Reading a nanobody interface on CutA, one step at a time

A lone tryptophan marks this site on CutA, the divalent-cation tolerance protein from Gemmatimonadetes. It sits on a strand, and the rest of the site takes in helices and loops. Our binder is a nanobody, numbered sequentially along its chain, as is the target. Every structure and every effect on binding here comes from a prediction model, and none from a laboratory test.

Target: MGSREPFRGGARGPAPAPGVCVVFVTGPDRDVLLALGRTLVEERLAACASVLGGVRSVFRWGAAVEEAEEALAILKTTRARLEELTVRIRALHSYDEPEVVAVPAAGGSASYLAWVAGAVADG

Starting nanobody: QVQLQESGGGLVQAGGSLRLSCAASGSISGFSSMTWYRQAPGKQREWVATMFRGDVAFYASSVEGRFTLSRDNAKNTVYLQMNSLKPEDTAVYYCNLYRHRKSYWGQGTQVTVSS

Backbone model:
Amino acid sequence: MGSREPFRGGARGPAPAPGVCVVFVTGPDRDVLLALGRTLVEERLAACASVLGGVRSVFRWGAAVEEAEEALAILKTTRARLEELTVRIRALHSYDEPEVVAVPAAGGSASYLAWVAGAVADG
Amino acid sequence: QVQLQESGGGLVQAGGSLRLSCAASGSISGFSSMTWYRQAPGKQREWVATMFRGDVAFYASSVEGRFTLSRDNAKNTVYLQMNSLKPEDTAVYYCNLYRHRKSYWGQGTQVTVSS
Repeated sequence: MGSREPFRGGARGPAPAPGVCVVFVTGPDRDVLLALGRTLVEERLAACASVLGGVRSVFRWGAAVEEAEEALAILKTTRARLEELTVRIRALHSYDEPEVVAVPAAGGSASYLAWVAGAVADG
Repeated sequence: QVQLQESGGGLVQAGGSLRLSCAASGSISGFSSMTWYRQAPGKQREWVATMFRGDVAFYASSVEGRFTLSRDNAKNTVYLQMNSLKPEDTAVYYCNLYRHRKSYWGQGTQVTVSS
């Protein structure tokens, strides 16, 4: 571990900011995504899951443009947990397509962001 | 294109058991989820249970402990074992396969539980 000093920075760089991520997952309806979300929260991979029904999706599937009625789950987690969260969602939900898209939070109330980080810290 | 056929419904007395089957016209090994819903007359469709990949299953609180999902990939069939049935379980039960961002529905099978 010889070169920690260059980043004092620290060797791996400075300690990351809270690193909260918002994660989007699609699925067939609200209840299916709520079941998924409950599991992820219970396993401390997400702090919370909010689910929207009534989503109409348009997407390309092979040579065709397809439409579907779906639901959308919105999860909050941290950068540190994101890889494990993604792997778990793929194991439960989808095999061939990444259905997980994450966006870093630009900011928010400090107490809320700290709560998110604490909720998933005991991974 | 996947077609689903439910079967196994019927009339049963409270406390009894039924096993519903959902037979698919093609392979079920690639599905994202398989779900049972039910709808009683005059009520909205109610989620009952979902099986995700890896045979991980989740149940509505009203049926947990009494209903069990399973599947047989060789027969392209998903089962809902329903034990300790109550009159409030009376409904038409529908199976749904979610695959490639599309839902496929069966026609439904009637379950009637007499008190």

Each step mutates the nanobody and is compared with the best design so far, initially this starting sequence.

1. Problem: The binder's Phe52, in CDR2, rests on target Val32, Ala35, Leu36 and Leu92. Is F52E expected to keep, gain or lose binding? Solution: It is likely to lose a great deal, and we discard it. The model cannot place the variant with confidence. Presumably a charged carboxylate is a poor substitute for a ring among these nonpolar side chains.

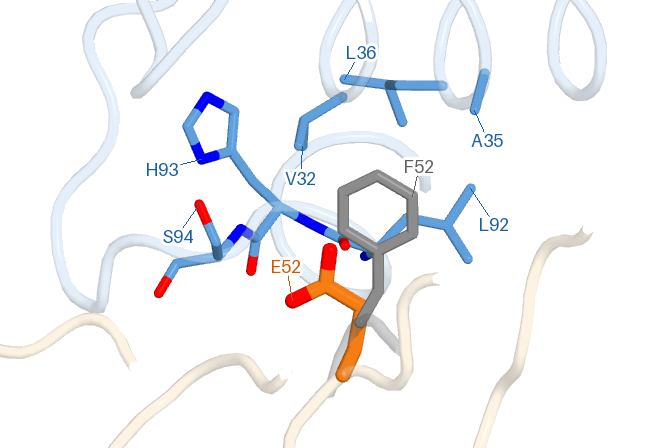
F52E is shown near Val32, Leu36 and Leu92, with the old side chain gray, the new one orange and target residues blue. In every panel, a dashed line is a polar contact in that particular model; the discussion ignores those that don't recur across predictions.

2. Problem: In CDR3, Tyr98 lies against target Gly27, Pro28 and His93 and hydrogen-bonds to Glu70. Is Y98N predicted to strengthen or weaken binding? Solution: It is predicted to weaken it, so the starting design stays. No reliable pose emerges. Asparagine may simply be too short to cover the surface that tyrosine reaches.

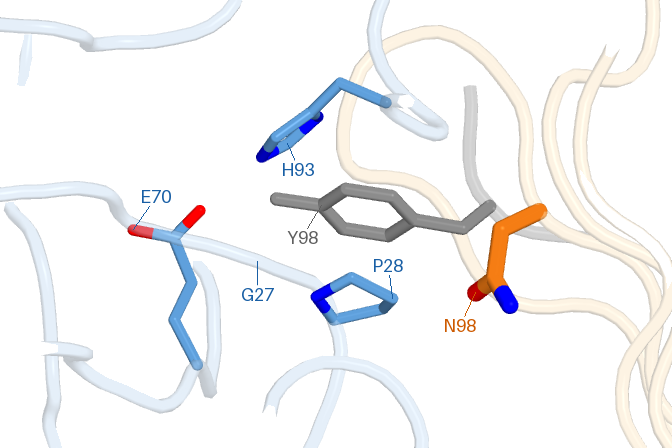
Y98N is shown with target Gly27, Pro28, Glu70 and His93.

3. Problem: The binder's Phe58, in CDR2, touches target Ala35 and Thr39, while Tyr98 has the contacts just described. Is predicted binding enhanced by F58L/Y98R? Solution: Yes, greatly, and both mutations carry forward. The pose shifts: Leu58 meets target Ala35, Leu36 and Leu92, and Arg98 lies on Pro28. The binder's Arg53 gains a salt bridge to target Asp96, Ser32 moves its hydrogen bond from the backbone of target His93 to that of Ser94, and Phe52 leaves Leu36. The new seating may suit the site better, but neither mutation can take the credit alone.

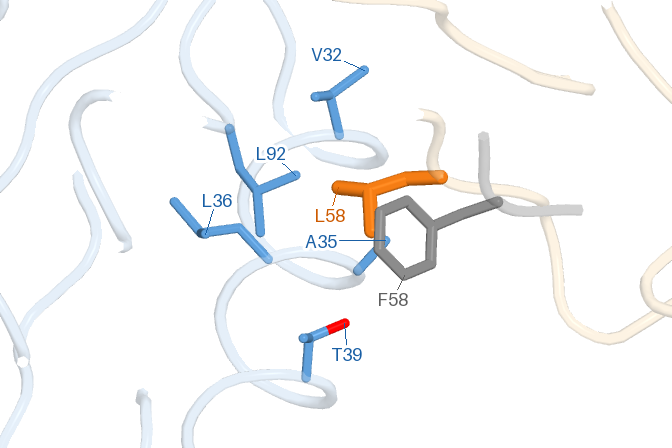
F58L is shown with target Ala35, Leu36, Thr39 and Leu92.

4. Problem: Phe52 now covers target Val32, Leu92, His93 and Ser94. In CDR3, Arg101 leans on target Phe59 and Tyr95 and pairs with Glu70. Is F52Y/R101I a weaker or stronger partner in the model? Solution: Much weaker, it appears, and we drop it. Tyr52 lacks the Val32 contact, Ile101 keeps its aromatic neighbours without the salt bridge, and the binder's Leu58 slips off target Leu36 and Leu92. Either the added hydroxyl or the lost charge could be responsible.

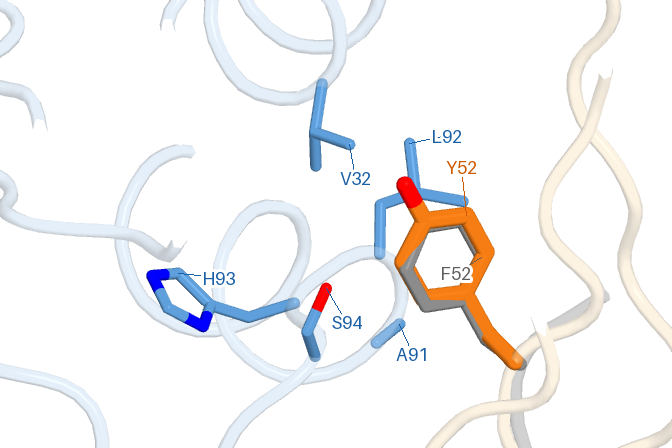
F52Y is shown with target Val32, Leu92, His93 and Ser94.

5. Problem: Arg53, in CDR2, pairs with target Asp96. His100, in CDR3, touches target Trp61 and Tyr95 and hydrogen-bonds to the Asp96 backbone. Does R53M/H100F make a weaker predicted binder? Solution: Yes, a weaker one, which we set aside. Met53 only grazes target Ala91 and Asp96, while Phe100 rests on Trp61 and Asp96 without the hydrogen bond. Taking polar partners from an aspartate is plausibly costly, though the two effects cannot be separated.

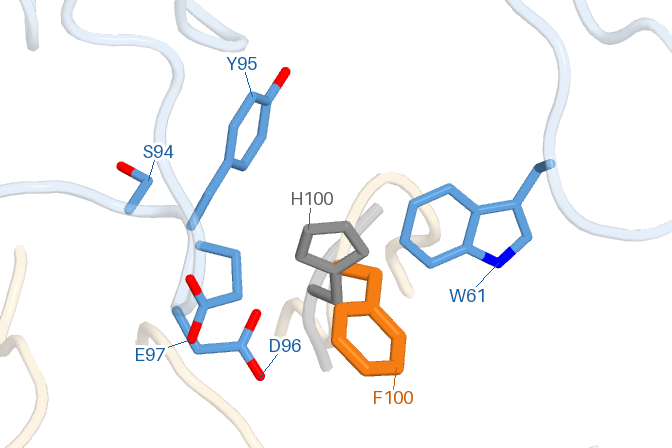
H100F is shown with target Trp61, Tyr95 and Asp96.

6. Problem: The binder's Lys102, in CDR3, has no lasting contact with the target in this pose. What does K102R do to predicted binding? Solution: It leaves it about unchanged, and lysine stays. Arginine finds no steady partner either, as we might expect when one positive side chain replaces another away from the interface.

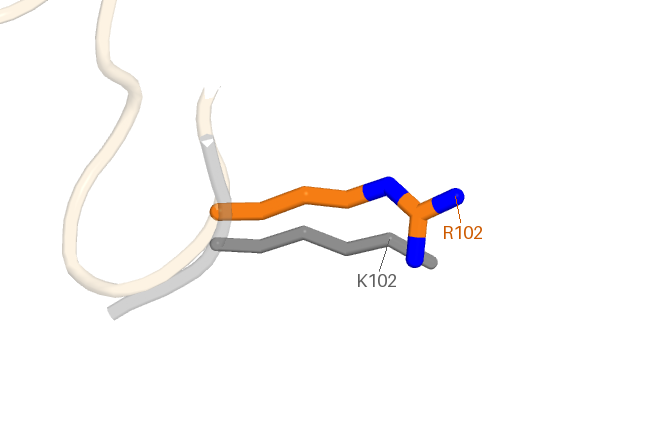
K102R is shown with no target residue close enough to draw.

7. Problem: Val56, in CDR2, sits against target Leu92. Should we expect V56G to keep, gain or lose binding? Solution: It is likely to gain, and this becomes the best design so far. Gly56 scarcely reaches Leu92, while the binder's Arg98 picks up target Tyr95. Glycine may let the loop settle more comfortably, but the contacts alone do not explain the gain.

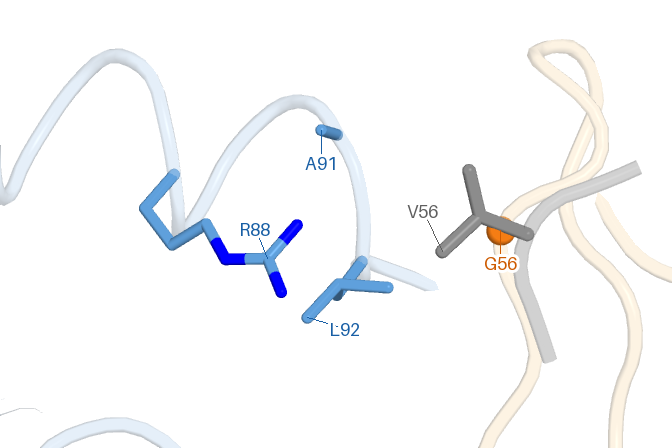
V56G is shown with target Arg88, Ala91 and Leu92.

8. Problem: The binder's Arg53 pairs with target Asp96, and Arg101 pairs with Glu70 while touching Phe59 and Tyr95. Is R53N/R101Q predicted to strengthen or weaken binding? Solution: To weaken it sharply, so both arginines stay. The model finds no convincing arrangement. Removing positive charges that face acidic residues is a likely cause, though we cannot say which matters more.

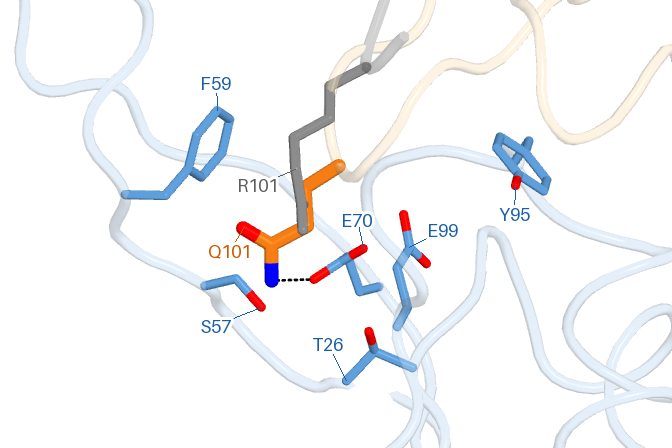
R101Q is shown with target Phe59, Glu70 and Tyr95.

9. Problem: The binder's Leu58 nestles against target Ala35, Leu36 and Leu92. Does L58Q enhance modelled binding? Solution: No, it is greatly diminished, and leucine stays. The pose becomes uncertain. Glutamine is not far from leucine in size, so its polar amide probably clashes with the oily character of this patch.

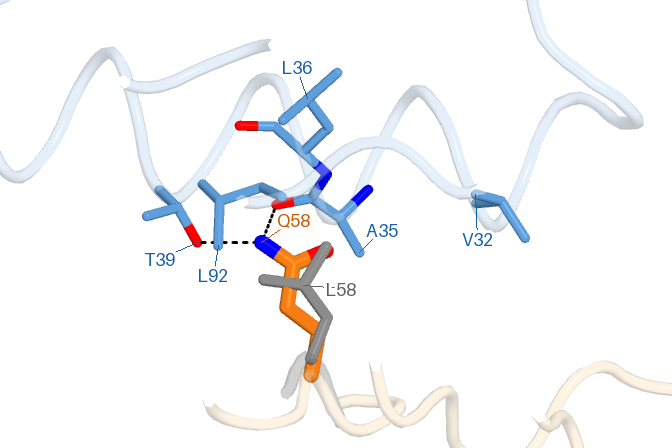
L58Q is shown with target Ala35, Leu36 and Leu92.

10. Problem: Arg53 holds its salt bridge to target Asp96, and Leu58 its nonpolar patch. Is R53P/L58N predicted to be a weaker or stronger partner? Solution: Far weaker, it appears, and we discard it. No trustworthy pose is found. Asparagine at 58 may repeat the trouble of step 9, while proline removes a charge and constrains the loop's backbone.

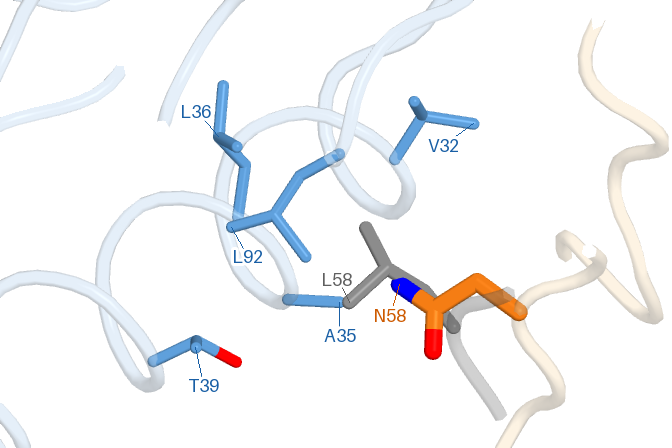
L58N is shown with target Ala35, Leu36 and Leu92.

11. Problem: Phe52 spans target Val32, Leu92, His93 and Ser94, and Gly56 just brushes Leu92. Does F52A/G56T make the binder weaker in the prediction? Solution: Yes, much weaker, and neither mutation is kept. Ala52 reaches only target Leu92, which Thr56 also touches. The missing ring is a natural suspect, but this step also undoes the glycine of step 7.

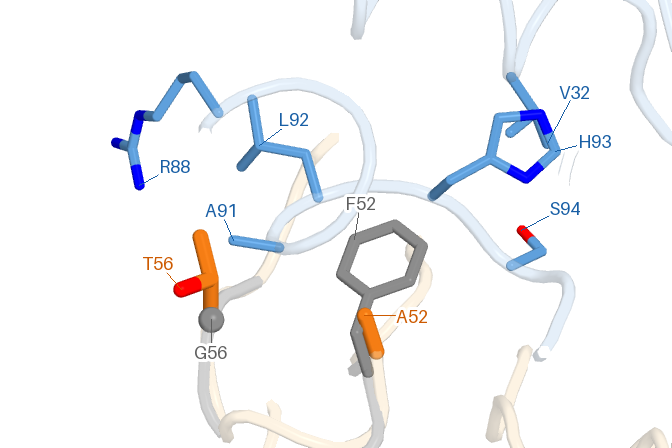
F52A/G56T is shown with target Val32, Leu92, His93 and Ser94.

12. Problem: Thr50, in CDR2, lightly touches target Val32, and Leu58 lies on Ala35, Leu36 and Leu92. What is T50I/L58I expected to do to binding? Solution: It should impair it severely, so we drop it. The model cannot settle on a pose. Both new side chains are nonpolar, so greasiness alone seems insufficient. Isoleucine's branch near the backbone may fit badly at 58, or its extra bulk may crowd position 50.

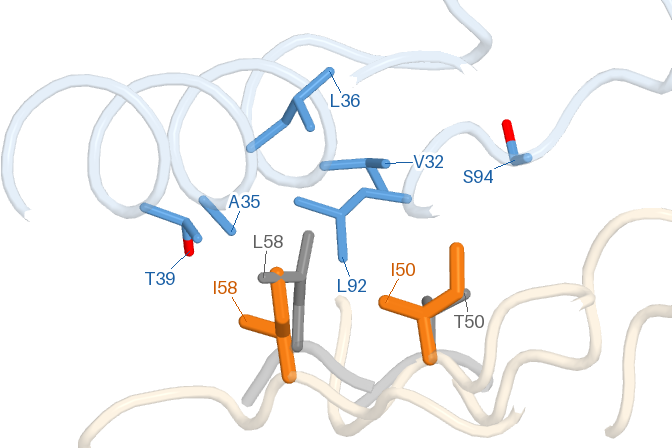
T50I/L58I is shown with target Val32, Ala35, Leu36 and Leu92.

13. Problem: Again the binder's Arg53 faces target Asp96, and Leu58 sits among nonpolar side chains. Is R53D/L58K expected to keep, gain or lose binding? Solution: It is likely to lose heavily, and we pass over it. Its placement is unreliable. In the existing pose, Asp53 would face a like charge and Lys58 would bring a charge into the oily patch; either could be enough.

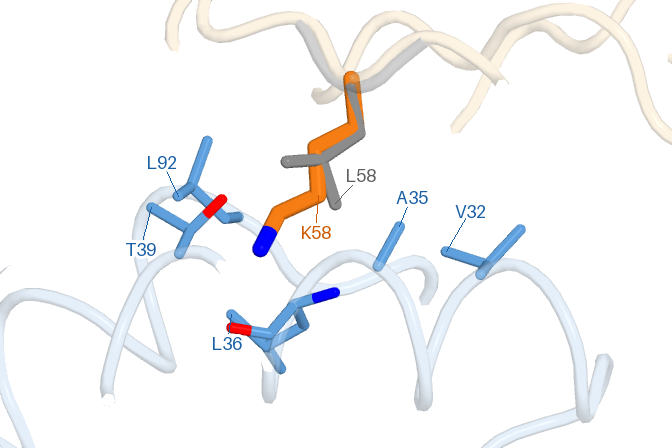
L58K is shown laid onto the earlier design's pose, with target Ala35, Leu36 and Leu92.

14. Problem: Ser32, in CDR1, hydrogen-bonds to the backbone of target Ser94 and touches Tyr95 and Asp96. Arg98 lies along target Pro28, Ser94 and Tyr95. Is S32L/R98Y predicted to strengthen or weaken binding? Solution: To weaken it greatly, and neither mutation is kept. Leu32 makes no stable contact, and Tyr98 retains target Pro28 and Tyr95 but not Ser94. The binder's Phe52 also loses target Ser94, and Leu58 loses Leu92. The grip on this target loop seems to loosen, through either mutation or both.

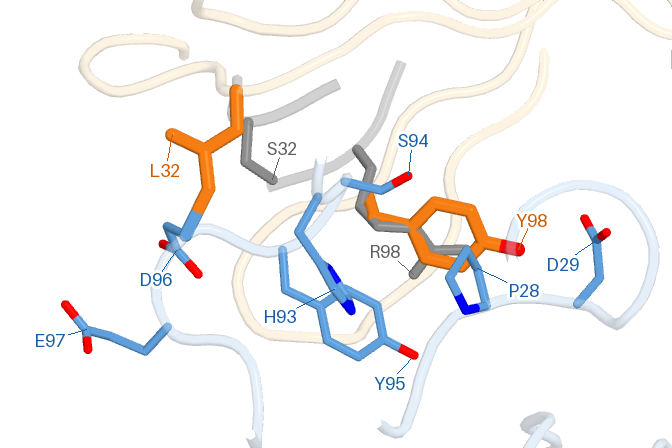
S32L/R98Y is shown with target Pro28, Ser94, Tyr95 and Asp96.

15. Problem: Phe52 still covers target Val32, Leu92, His93 and Ser94. Is computed binding enhanced by F52A alone? Solution: No, it is greatly diminished, and phenylalanine stays. Ala52 keeps only Leu92, and a new hydrogen bond from the binder's Ser33 to the target Ser94 backbone does not compensate. Losing the ring's broad contact therefore seems sufficient to explain step 11 too.

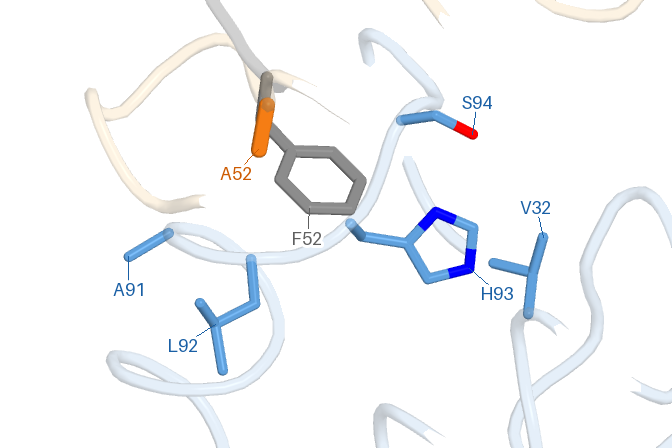
F52A is shown with target Val32, Leu92, His93 and Ser94.

16. Problem: Gly54, in CDR2, has no steady partner, and His100 rests on target Trp61. Is G54S/H100N a weaker or stronger predicted partner? Solution: Stronger, it appears, and both mutations carry forward. Ser54 hydrogen-bonds to the backbone of target Ala91, and Asn100 leaves Trp61 to hydrogen-bond with both the backbone and side chain of Asp96. These bonds may outweigh what is lost, including Leu58's contact with target Leu92 and Arg98's with Ser94 and Tyr95. Each mutation's share is unknown.

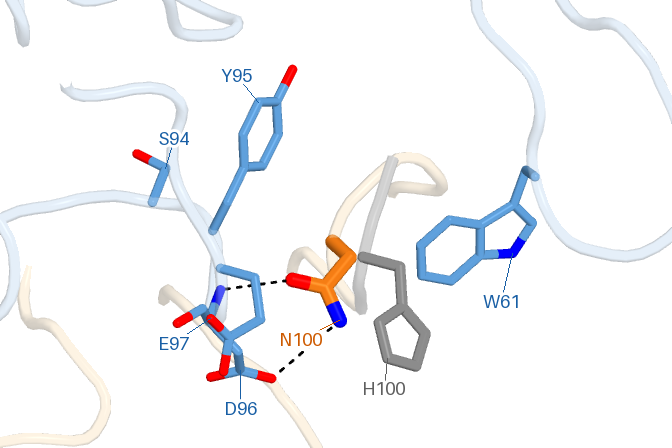
H100N is shown with target Trp61, Tyr95 and Asp96.

17. Problem: Arg53 pairs with target Asp96, while Arg101 now touches just Phe59 and Tyr95. Does R53Y/R101W make a weaker modelled binder? Solution: Yes, far weaker, and we discard it. Trp101 spreads over target Phe59, Trp61, Ala68, Glu70 and Tyr95, but Tyr53 only skims Arg90 and His93. The binder's Arg99 takes up the Asp96 salt bridge, and Phe52 loses target Val32 and Ser94. Wider contact in CDR3 may fail to repay the disturbance in CDR2.

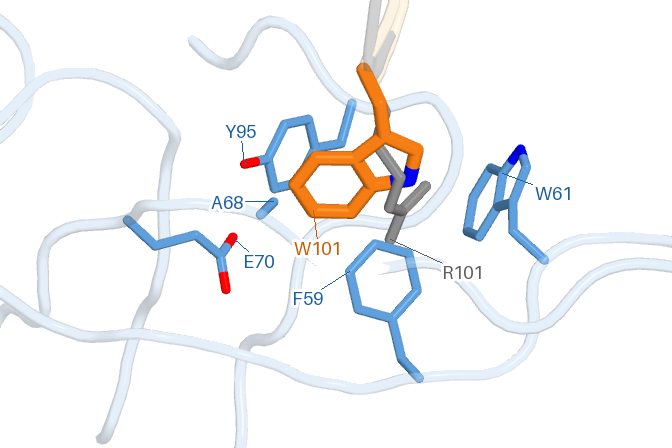
R101W is shown with target Phe59, Trp61, Glu70 and Tyr95.

18. Problem: The binder's Ser32 hydrogen-bonds to the target Ser94 backbone and touches Tyr95. What does S32A do to predicted binding? Solution: It impairs it, so serine stays. Ala32 touches Ser94 without the hydrogen bond, and the binder's Phe52 loses target Val32 and Ser94. The hydroxyl probably helps hold the neighbouring contacts in place.

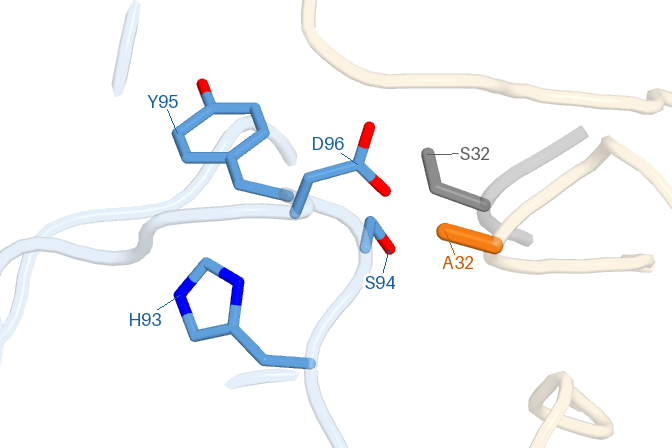
S32A is shown with target His93, Ser94, Tyr95 and Asp96.

The best design overall comes from step 16 and carries G54S/V56G/F58L/Y98R/H100N. It is predicted to bind far better than the start, with a confidently modelled interface.

Final nanobody: QVQLQESGGGLVQAGGSLRLSCAASGSISGFSSMTWYRQAPGKQREWVATMFRSDGALYASSVEGRFTLSRDNAKNTVYLQMNSLKPEDTAVYYCNLRRNRKSYWGQGTQVTVSS

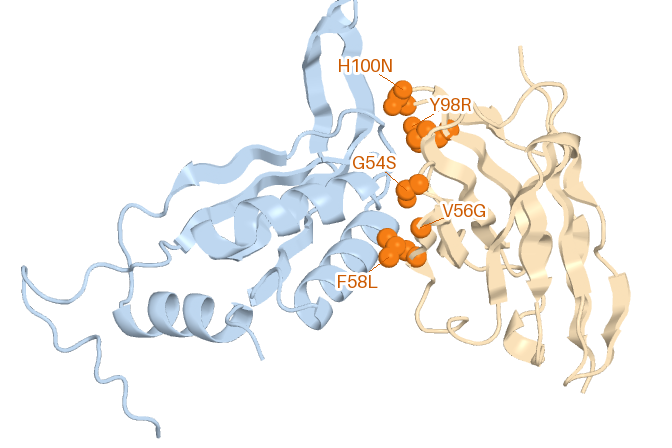
The whole final complex is shown with the target pale blue, the binder pale orange and the side chains that differ from the start as orange spheres.

What does this target want? The predictions favor a nonpolar core: phenylalanine at binder position 52 over target Val32 and Leu92 through Ser94, and leucine at 58 against Ala35 and Leu36. The framework's Trp47 and Tyr37, never varied, add packing on the target helix and a hydrogen bond to Asp29, respectively.

Around that core, the predictions favor polar partners for the target's Ala91 to Asp96 stretch: serine at binder positions 32 and 54 for its backbone, and arginine at 53 and asparagine at 100 for Asp96. They also favor glycine at 56, arginine at 98 on target Pro28, and arginine at 101 on Phe59 and Tyr95. The choices at 53, 54, 100 and 101 rest only on paired mutations, as does the preference for Arg98 and Leu58 over the starting residues. Position 102 takes lysine or arginine alike. The predictions argue against a small or charged residue at 52, a polar one at 58, losing the hydroxyl at 32, and assuming that more contact means a better binder.